# Nanobody mutations against thymidylate kinase

The target is thymidylate kinase from Bacillus cereus.

Target sequence: MKGLFVTIEGPEGSGKTTLIKSLLPYFEQKAQKVMATREPGGIAISEDIRTILHKQEYTMMEARTEALLYAAARRQHLVEKVMPALNEDYLVLCDRFIDSSLAYQGYARGLGMDKIFEINRFATEDCMPSLTIYLDIEPEVGLARIEKDAGREVNRLDMEDISFHKRVREGYLQVVERFSDRIVLVNADQPMEKLIEEVVQIIEDKLL

Starting nanobody, with both chains numbered sequentially as shown: EVQLVESGGGLVQAGGSLRLSCVASGITIDDDYLAWYRQPPGNERDWVATIWLGEEYYADSVKGRFTVSRDNAKNTLYLQMNSLEPEDTATYYCWDYDADIWGQGTLVTVSS

Structure prediction before any mutation:
Amino acid sequence: MKGLFVTIEGPEGSGKTTLIKSLLPYFEQKAQKVMATREPGGIAISEDIRTILHKQEYTMMEARTEALLYAAARRQHLVEKVMPALNEDYLVLCDRFIDSSLAYQGYARGLGMDKIFEINRFATEDCMPSLTIYLDIEPEVGLARIEKDAGREVNRLDMEDISFHKRVREGYLQVVERFSDRIVLVNADQPMEKLIEEVVQIIEDKLL
Amino acid sequence: EVQLVESGGGLVQAGGSLRLSCVASGITIDDDYLAWYRQPPGNERDWVATIWLGEEYYADSVKGRFTVSRDNAKNTLYLQMNSLEPEDTATYYCWDYDADIWGQGTLVTVSS
């Protein structure tokens, strides 16, 4: 009835940013109302929370604190930016949402996916994506892409954390299985042009 | 400290031309995904043009009349607007996707 809430998920190096940047002009040229946004952040309060989450001095941040801060940033971003756009019939392309919290904090950090899901059900008041595109890629391939890309952030997600990135992918695959009615898995280990064509088709089918 | 500042707006007769500038400070715009949007009085913000990776994209309503470009040495995004029509009257905003920042806008008024 109202707009379409689409989220893009995937491990590091899966091509989410390039994909979104390619989708925007495609839909704009077709006169489709479209916007891109991202989490954590996208609005002032959530950007401040993002600053806390990413501050390098806060190496002591406990995993539950991290999870709660992501949920808080998500709630404010949803209310201030995403929901108003959906009410105005926008196609919303959101870089990461609830499934990131499930994969990263729920599974890979070991907090429990059910607990993280319940926290985020509270935060979102059951406002869920109509469609989620999961960009699947082997961690080794994704990390290799990041190492070759100038200007990328290498900090906390370096090669020593390959086991963490493997758990993230395992978590995402469980999330895909759990929410298979809204999540479409797409192979990100393919040429970007093919990836774009595939994703465009999936989104356009949902818009009909 | 990090900001985009548009300039070059003003009053112009139909058929005329203007060049808008968007100067970035506190960041460099090299290789950034940059776009122009406009908001006509009392209406929603509309996409105008995008420049990224050497490609330019235009809304149908401005294609052939407007040209987006960038000058990395001046850290500036441009919009050359030719053959202006009253329907082009709007506040024009620049947006940097990578920095996720908007300018404050510059008003263009096209009189008939």

Structures and outcomes alike are computed here: whether a change helps or hurts binding is a prediction that no measurement has confirmed.

## CDR1, CDR3 and the helix-facing surface

Problem: The first candidate carries one mutation in CDR1, D to H at position 32. Claim: it is predicted to bind better than the starting design, which is the current lead. Agree or disagree?

Solution: Disagree; predicted binding is about equal, and the current lead stays. D32 has no lasting contact with the target, and neither does H32. The nanobody is modelled in a different pose, yet swapping an acid for an imidazole at a side chain that touches nothing probably has little to gain or lose directly.

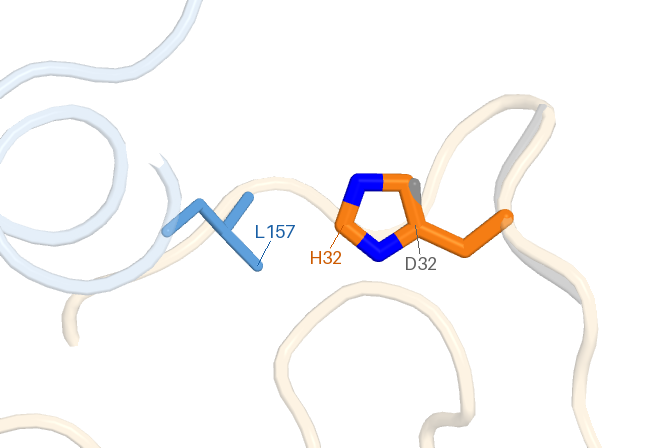
Close-up of D to H at position 32, with the old side chain gray, the new one orange and the target's L157 blue, the old binder laid onto the new pose. Each close-up shows one of several predicted models, with close polar atoms joined by dashes; the text follows the consensus of the predictions, so the two can differ.

Problem: Two neighbouring CDR3 residues change together, Y to H at position 97 and D to Y at position 98. Would you be able to tell whether this pair damages the predicted interface?

Solution: Yes, binding is predicted to suffer badly, so the lead is unchanged. In the lead, Y97 packs against the target's I20, K21, L24 and A36, and its backbone hydrogen-bonds to the target's R38. D98 forms a salt bridge with the target's K21. For the candidate, the model settles on no reliable placement. Losing the acid that pairs with K21 may contribute, but the two mutations cannot be separated.

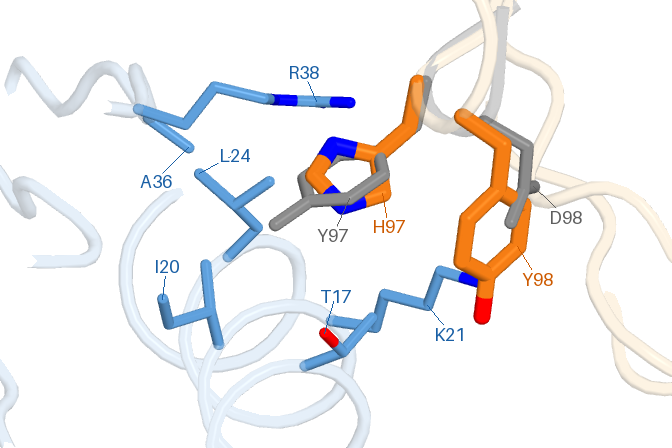
Close-up of Y to H at position 97 and D to Y at position 98, near target residues I20, K21, L24, A36 and R38, the variant laid onto the earlier design's pose.

Problem: In CDR1, Y becomes F at position 33, a change that removes only a hydroxyl group. Is the target predicted to be bound less tightly?

Solution: Yes, far less tightly, and the lead stays as it was. Y33 packs on the target's K21, L24 and P25, while the F33 candidate has no dependable modelled pose. F is also a flat aromatic and could in principle pack there, so the known contacts do not explain so large a drop. The result does suggest that the hydroxyl matters here.

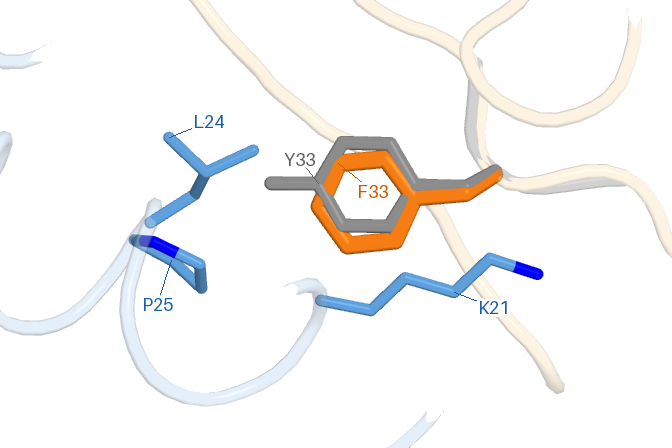
Close-up of Y to F at position 33, near target residues K21, L24 and P25, the variant laid onto the earlier design's pose.

Problem: This candidate joins W to H at position 52 in CDR2 with Y to K at position 97 in CDR3. Claim: it is predicted to be a better binder than the current lead. Agree or disagree?

Solution: Disagree; it is predicted to bind far worse, and the lead holds. W52 packs on the target's T18 and K21, and Y97 covers I20, K21, L24 and A36. With H52 and K97 the model finds no trustworthy placement. Two aromatic surfaces are replaced by smaller or charged groups, and K97 would bring positive charge towards K21, a likely mismatch. Neither mutation can be blamed alone.

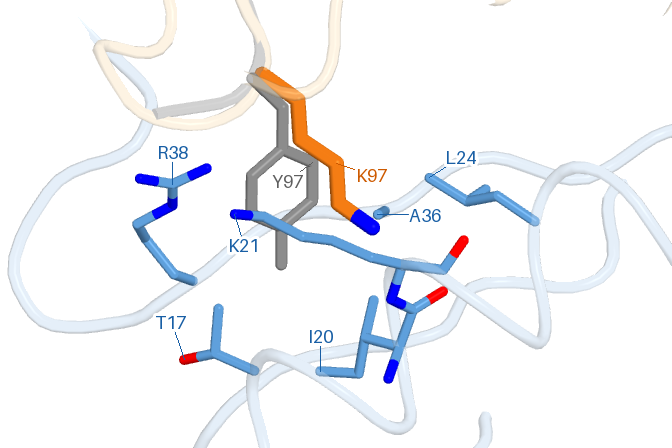
Close-up of Y to K at position 97, near target residues I20, K21, L24, A36 and R38, the variant laid onto the earlier design's pose.

## CDR2 and the adjoining edge of CDR1

Problem: Near the end of CDR2, Y becomes N at position 58. Does this mutation damage the predicted interface?

Solution: No, binding is predicted to hold at about the same level, and the lead remains. Y58 only grazes the target's Q29, and N58 makes no steady contact at all. The pose shifts, which also removes an unfavourable closeness between the binder's E44 and the target's E88, two like charges. With so little contact at position 58 to begin with, a near-neutral result is plausible.

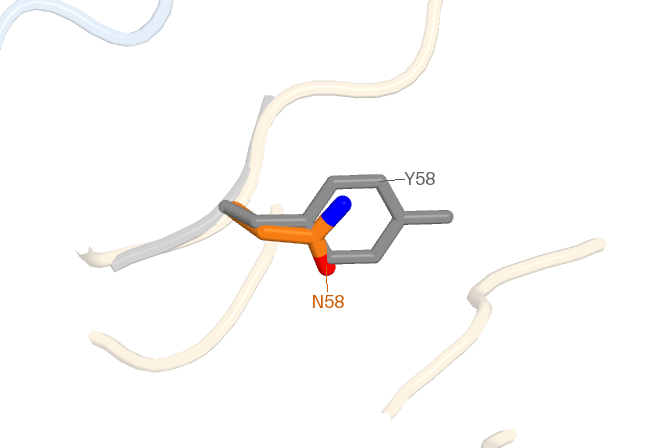
Close-up of Y to N at position 58, the old binder laid onto the new pose, with no target residue close enough to be drawn.

Problem: Two aromatics change at once: Y to L at position 33 in CDR1 and Y to E at position 57 in CDR2. Is the target predicted to be bound less tightly?

Solution: No, about equally tightly, so the lead is kept. The binder adopts a different modelled pose. Y33 gives up K21, L24 and P25 of the target, and L33 packs on R38 instead. Y57, which packs on the target's P25 and Q29, is replaced by an E57 that lies against G42 and forms a salt bridge with K81. That new charge pair may offset lost aromatic packing, though the pair does not show what each mutation does alone.

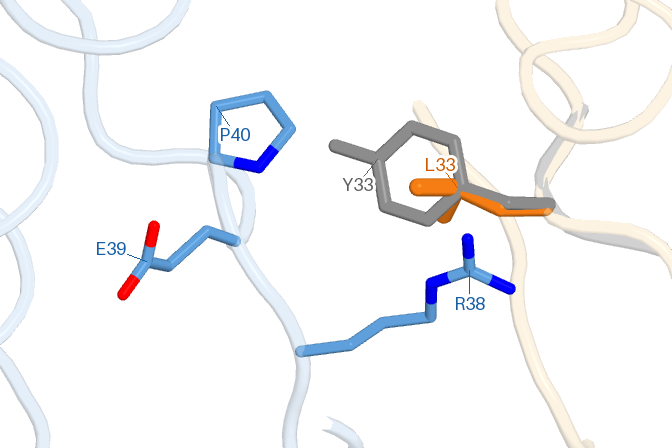
Close-up of Y to L at position 33, near target residues R38, E39 and P40, the old binder laid onto the new pose.

Problem: Here D becomes K at position 30 in CDR1, and Y becomes W at position 57 in CDR2. Claim: this candidate is predicted to bind better than the current lead. Agree or disagree?

Solution: Agree; it is predicted to bind better and becomes the current lead, carrying both K30 and W57 forward. W57 packs on the same target residues as Y57 did, P25 and Q29. Its larger aromatic surface may suit them better. Neither D30 nor K30 keeps a steady contact, so the contacts give position 30 no clear role, and the gain belongs to the pair.

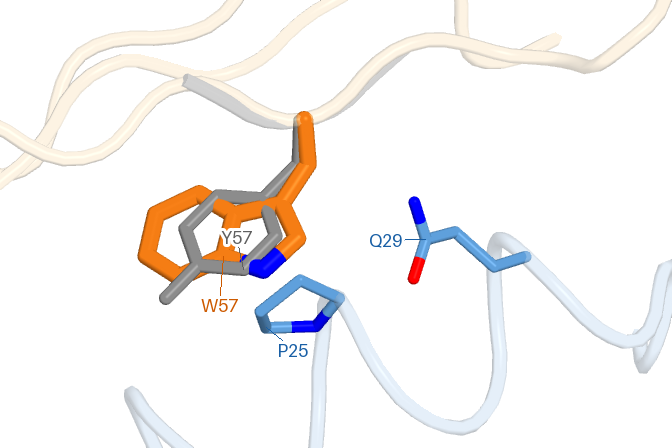
Close-up of Y to W at position 57, near target residues P25 and Q29.

## CDR1 and the acidic side chains of CDR3

Problem: Y becomes R at position 33 in CDR1, together with D to Y at position 98 in CDR3. Would you be able to tell whether the pair damages the predicted interface?

Solution: Yes, predicted binding falls a long way, and the lead with K30 and W57 stays. Y33 packs on the target's K21, L24 and P25, and D98 pairs with K21 in a salt bridge. The candidate has no modelled placement worth relying on. Adding a positive charge near K21 while removing the acid that answers it looks like a poor charge match, although the two effects are not isolated.

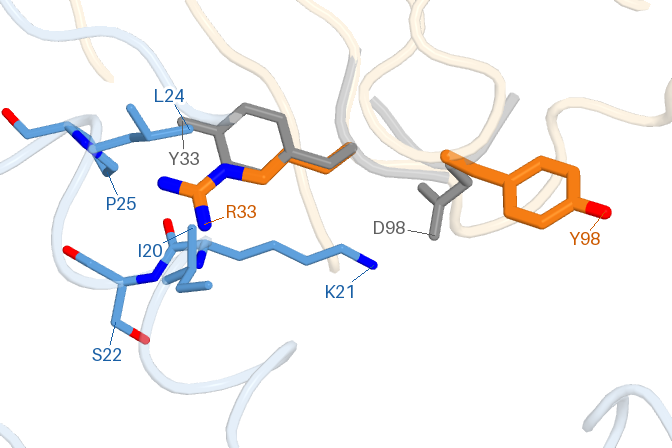
Close-up of Y to R at position 33 and D to Y at position 98, near target residues I20, K21, S22, L24 and P25, the variant laid onto the earlier design's pose.

Problem: Further along CDR3, D becomes F at position 100. Is the target predicted to be bound less tightly?

Solution: Yes, less tightly, so the lead does not change. D100 has a mixed role: it forms a salt bridge with the target's K81 but also sits close to the like charge of E47. F100 can do neither, and in a different modelled pose it packs on the target's H54. The likely reason for the loss is that an uncharged ring cannot replace the salt bridge.

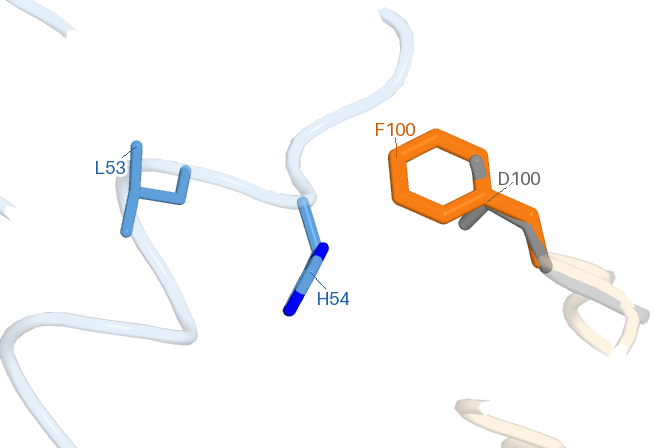
Close-up of D to F at position 100, near target residues L53 and H54, the old binder laid onto the new pose.

## CDR2 and CDR1 side by side

Problem: In CDR2, next to W57, E becomes T at position 56. Claim: this candidate is predicted to be a better binder than the current lead. Agree or disagree?

Solution: Agree; it is predicted to bind better, and it takes over as the current lead, now with K30, T56 and W57. As the only mutation made, E to T accounts for the predicted gain. Its cause is less clear: neither E56 nor T56 has a steady contact with the target, so the contacts do not explain it.

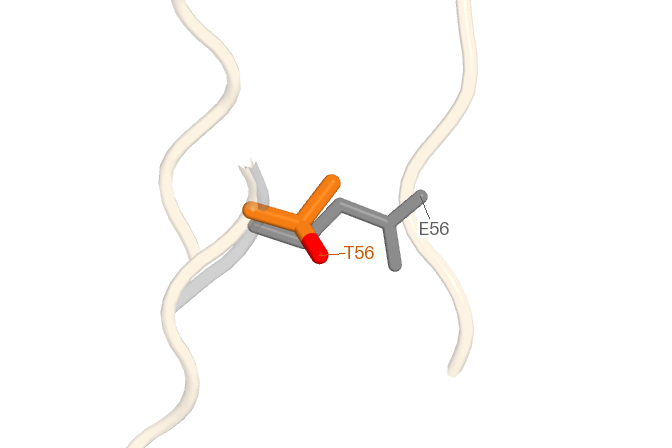
Close-up of E to T at position 56, with no target residue close enough to be drawn.

Problem: Y becomes E at position 33 in CDR1, alongside Y to N at position 58 in CDR2. Does this pair damage the predicted interface?

Solution: Yes, binding is predicted to be worse, and the lead stays. In a changed pose, E33 packs on the target's R38 and forms salt bridges with R38 and R50, but the packing of Y33 on K21, L24 and P25 is gone. N58 loses only a faint touch on Q29. Y to N at position 58 was about neutral in an earlier lead, so position 33 is the likelier source of the loss, though this is not proved. New salt bridges apparently do not make up for the lost aromatic.

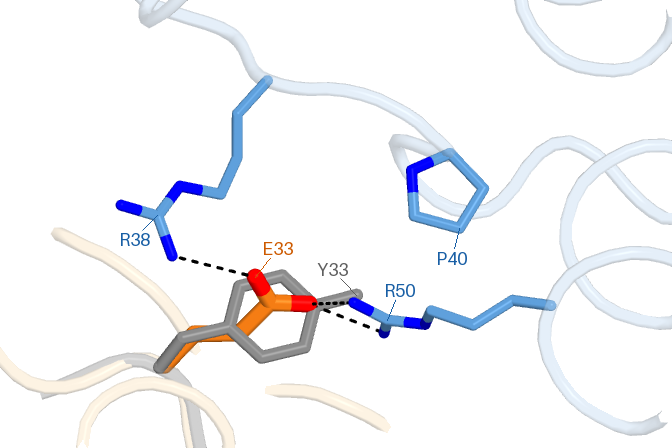
Close-up of Y to E at position 33, near target residues R38, P40 and R50, the old binder laid onto the new pose.

Problem: Two CDR2 aromatics are exchanged for other aromatics, W to Y at position 52 and Y to W at position 58. Is the target predicted to be bound less tightly?

Solution: Yes, much less tightly, and the lead is retained. W52 packs on the target's T18 and K21, whereas Y52 keeps only K21. W58 merely brushes Q29, just as Y58 did. The smaller ring at position 52 may cover too little surface, but the pair leaves that unproven.

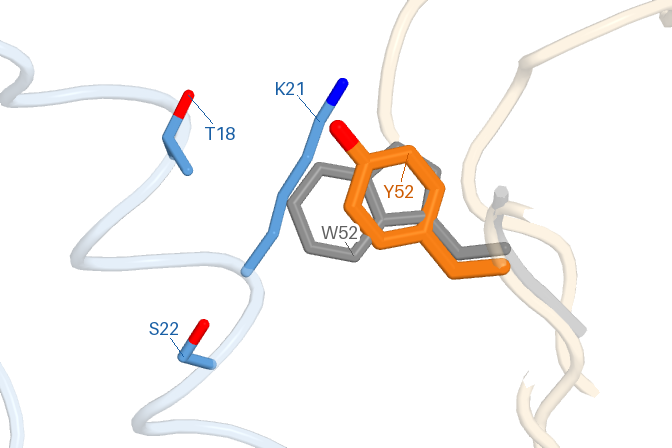
Close-up of W to Y at position 52, near target residues T18, K21 and S22.

Problem: Both positions from an earlier pair change again, K to S at position 30 in CDR1 and W to Y at position 57 in CDR2. Claim: the result is predicted to bind better than the current lead. Agree or disagree?

Solution: Disagree; it is predicted to bind worse, so K30 and W57 remain. Y57 still packs on the target's P25 and Q29, as W57 does, and neither K30 nor S30 makes steady contact. The smaller aromatic at position 57 may fill the site less well, but a contribution from position 30 cannot be excluded.

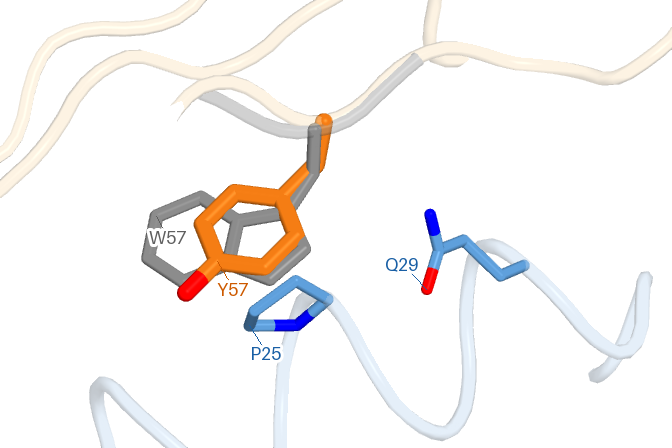
Close-up of W to Y at position 57, near target residues P25 and Q29.

## CDR3 and its aromatic neighbours

Problem: In CDR3, Y becomes S at position 97 and D becomes E at position 98, which keeps the negative charge. Do these mutations damage the predicted interface?

Solution: Yes, severely by prediction, and the lead stands. Y97 packs on the target's I20, K21, L24 and A36; S97 just skims R38. D98 forms a salt bridge with K21 and a backbone hydrogen bond to R38, while E98, in a different pose, forms its salt bridge with R38. The small S cannot supply the aromatic surface of Y, a likely part of the loss, but the longer acid may matter too.

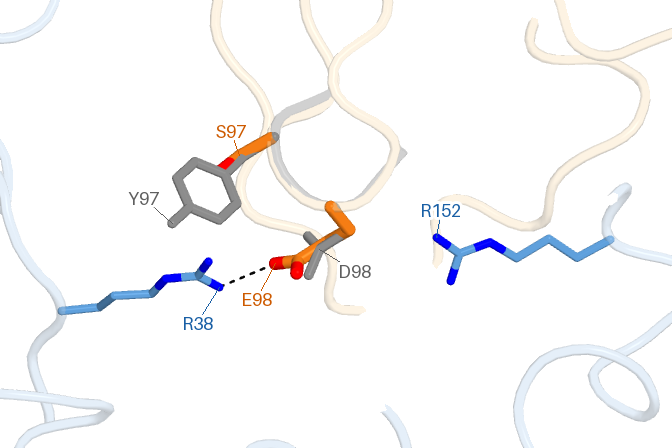
Close-up of Y to S at position 97 and D to E at position 98, near target residues R38 and R152, the old binder laid onto the new pose.

Problem: Y becomes K at position 33 in CDR1, and D becomes Y at position 100 in CDR3. Is the target predicted to be bound less tightly?

Solution: Yes, far less tightly, so the lead is unchanged. The lead's Y33 packs on the target's K21, L24 and P25, and its D100 pairs with K81 despite the nearby E47. The model offers no credible pose for the candidate. The pair adds a positive charge near K21 and removes the acid facing K81, which plausibly hurts on both counts, in unknown proportions.

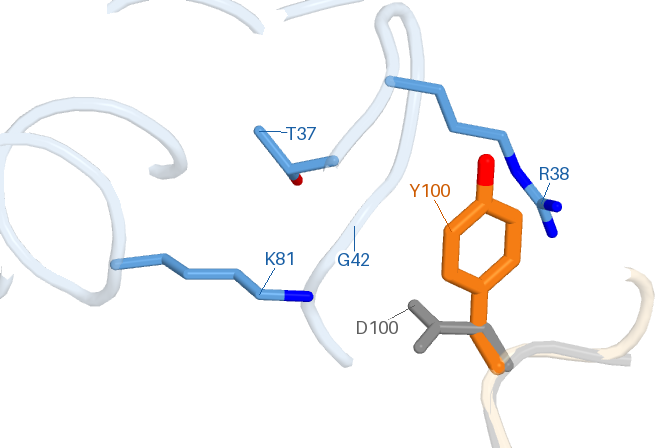
Close-up of D to Y at position 100, near target residues T37, R38, G42 and K81, the variant laid onto the earlier design's pose.

Problem: At position 57 in CDR2, W becomes S, with nothing else altered. Claim: this candidate is predicted to be a better binder than the current lead. Agree or disagree?

Solution: Disagree; predicted binding is worse, and W57 stays. W57 packs on the target's P25 and Q29. S57 instead rests on G42 in a different modelled pose. As a single mutation, this ties the loss to position 57, most likely because a small polar side chain cannot replace a broad aromatic one.

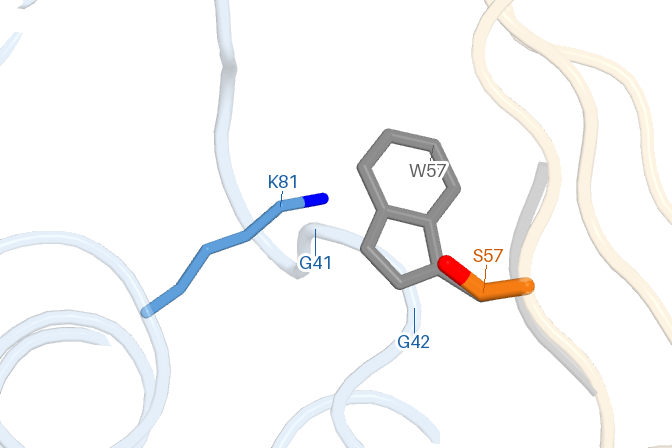
Close-up of W to S at position 57, near target residues G41, G42 and K81, the old binder laid onto the new pose.

Problem: Y becomes F at position 33 in CDR1, and Y becomes A at position 97 in CDR3. Would you be able to tell whether this damages the predicted interface?

Solution: Yes, binding is predicted to suffer greatly, and the lead remains. In a different pose, F33 packs on the target's R38 rather than on K21, L24 and P25, and A97 hardly meets R38 where Y97 had covered I20, K21, L24 and A36. A97 offers almost no side chain for packing. Y to F at position 33 was already very damaging alone in an earlier lead, so the share due to A97 is uncertain.

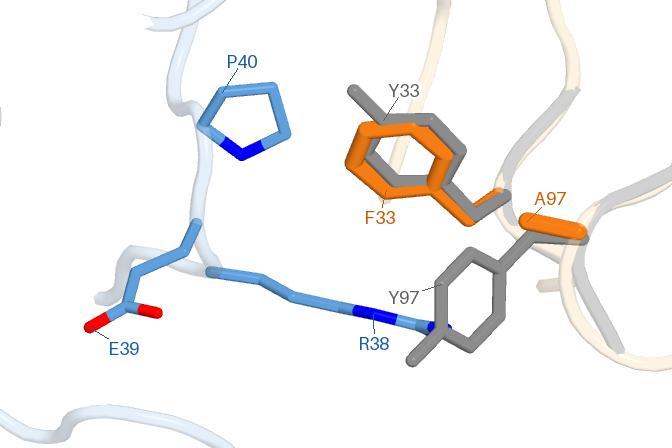
Close-up of Y to A at position 97 and Y to F at position 33, near target residues R38, E39 and P40, the old binder laid onto the new pose.

## What this target wants from a binder

The overall best design carries D to K at position 30, E to T at position 56 and Y to W at position 57, and is predicted to bind far better than the starting nanobody.

Best design: EVQLVESGGGLVQAGGSLRLSCVASGITIKDDYLAWYRQPPGNERDWVATIWLGETWYADSVKGRFTVSRDNAKNTLYLQMNSLEPEDTATYYCWDYDADIWGQGTLVTVSS

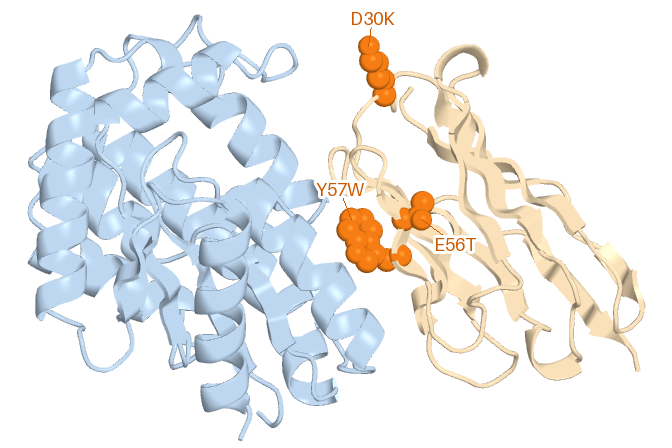
The whole final complex, with the target pale blue, the binder pale orange and the side chains that differ from the start shown as orange spheres.

The predictions favor an aromatic surface against the target's helices, framed by acids that meet its lysines. At position 33, Y is the safest choice: F alone is predicted to be very damaging, and R, K and E appear only in losing pairs. L held level, but only beside E57 and in another pose. At position 97, Y covers I20, K21, L24 and A36, and every pair replacing it with H, K, S or A fares far worse. W52 follows the same trend, with the same doubt about pairs.

Position 57 favors a broad aromatic. W to S is a clear predicted loss on its own, while the preference for W over Y rests on pairs that also change position 30. K30 therefore looks worth keeping with W57, without a proven role of its own. T56 is favored over E56 by a single mutation, for reasons the contacts do not show.

Acids suit positions 98 and 100, facing the target's K21 and K81. The case for D100 is firmer, since D to F alone is predicted to weaken binding; D98 was changed only in pairs. Positions 32 and 58 seem more tolerant, as H32 and N58 were each about neutral alone. The main things to avoid are small or charged replacements for the central aromatics, and uncharged ones for the acids that face lysines.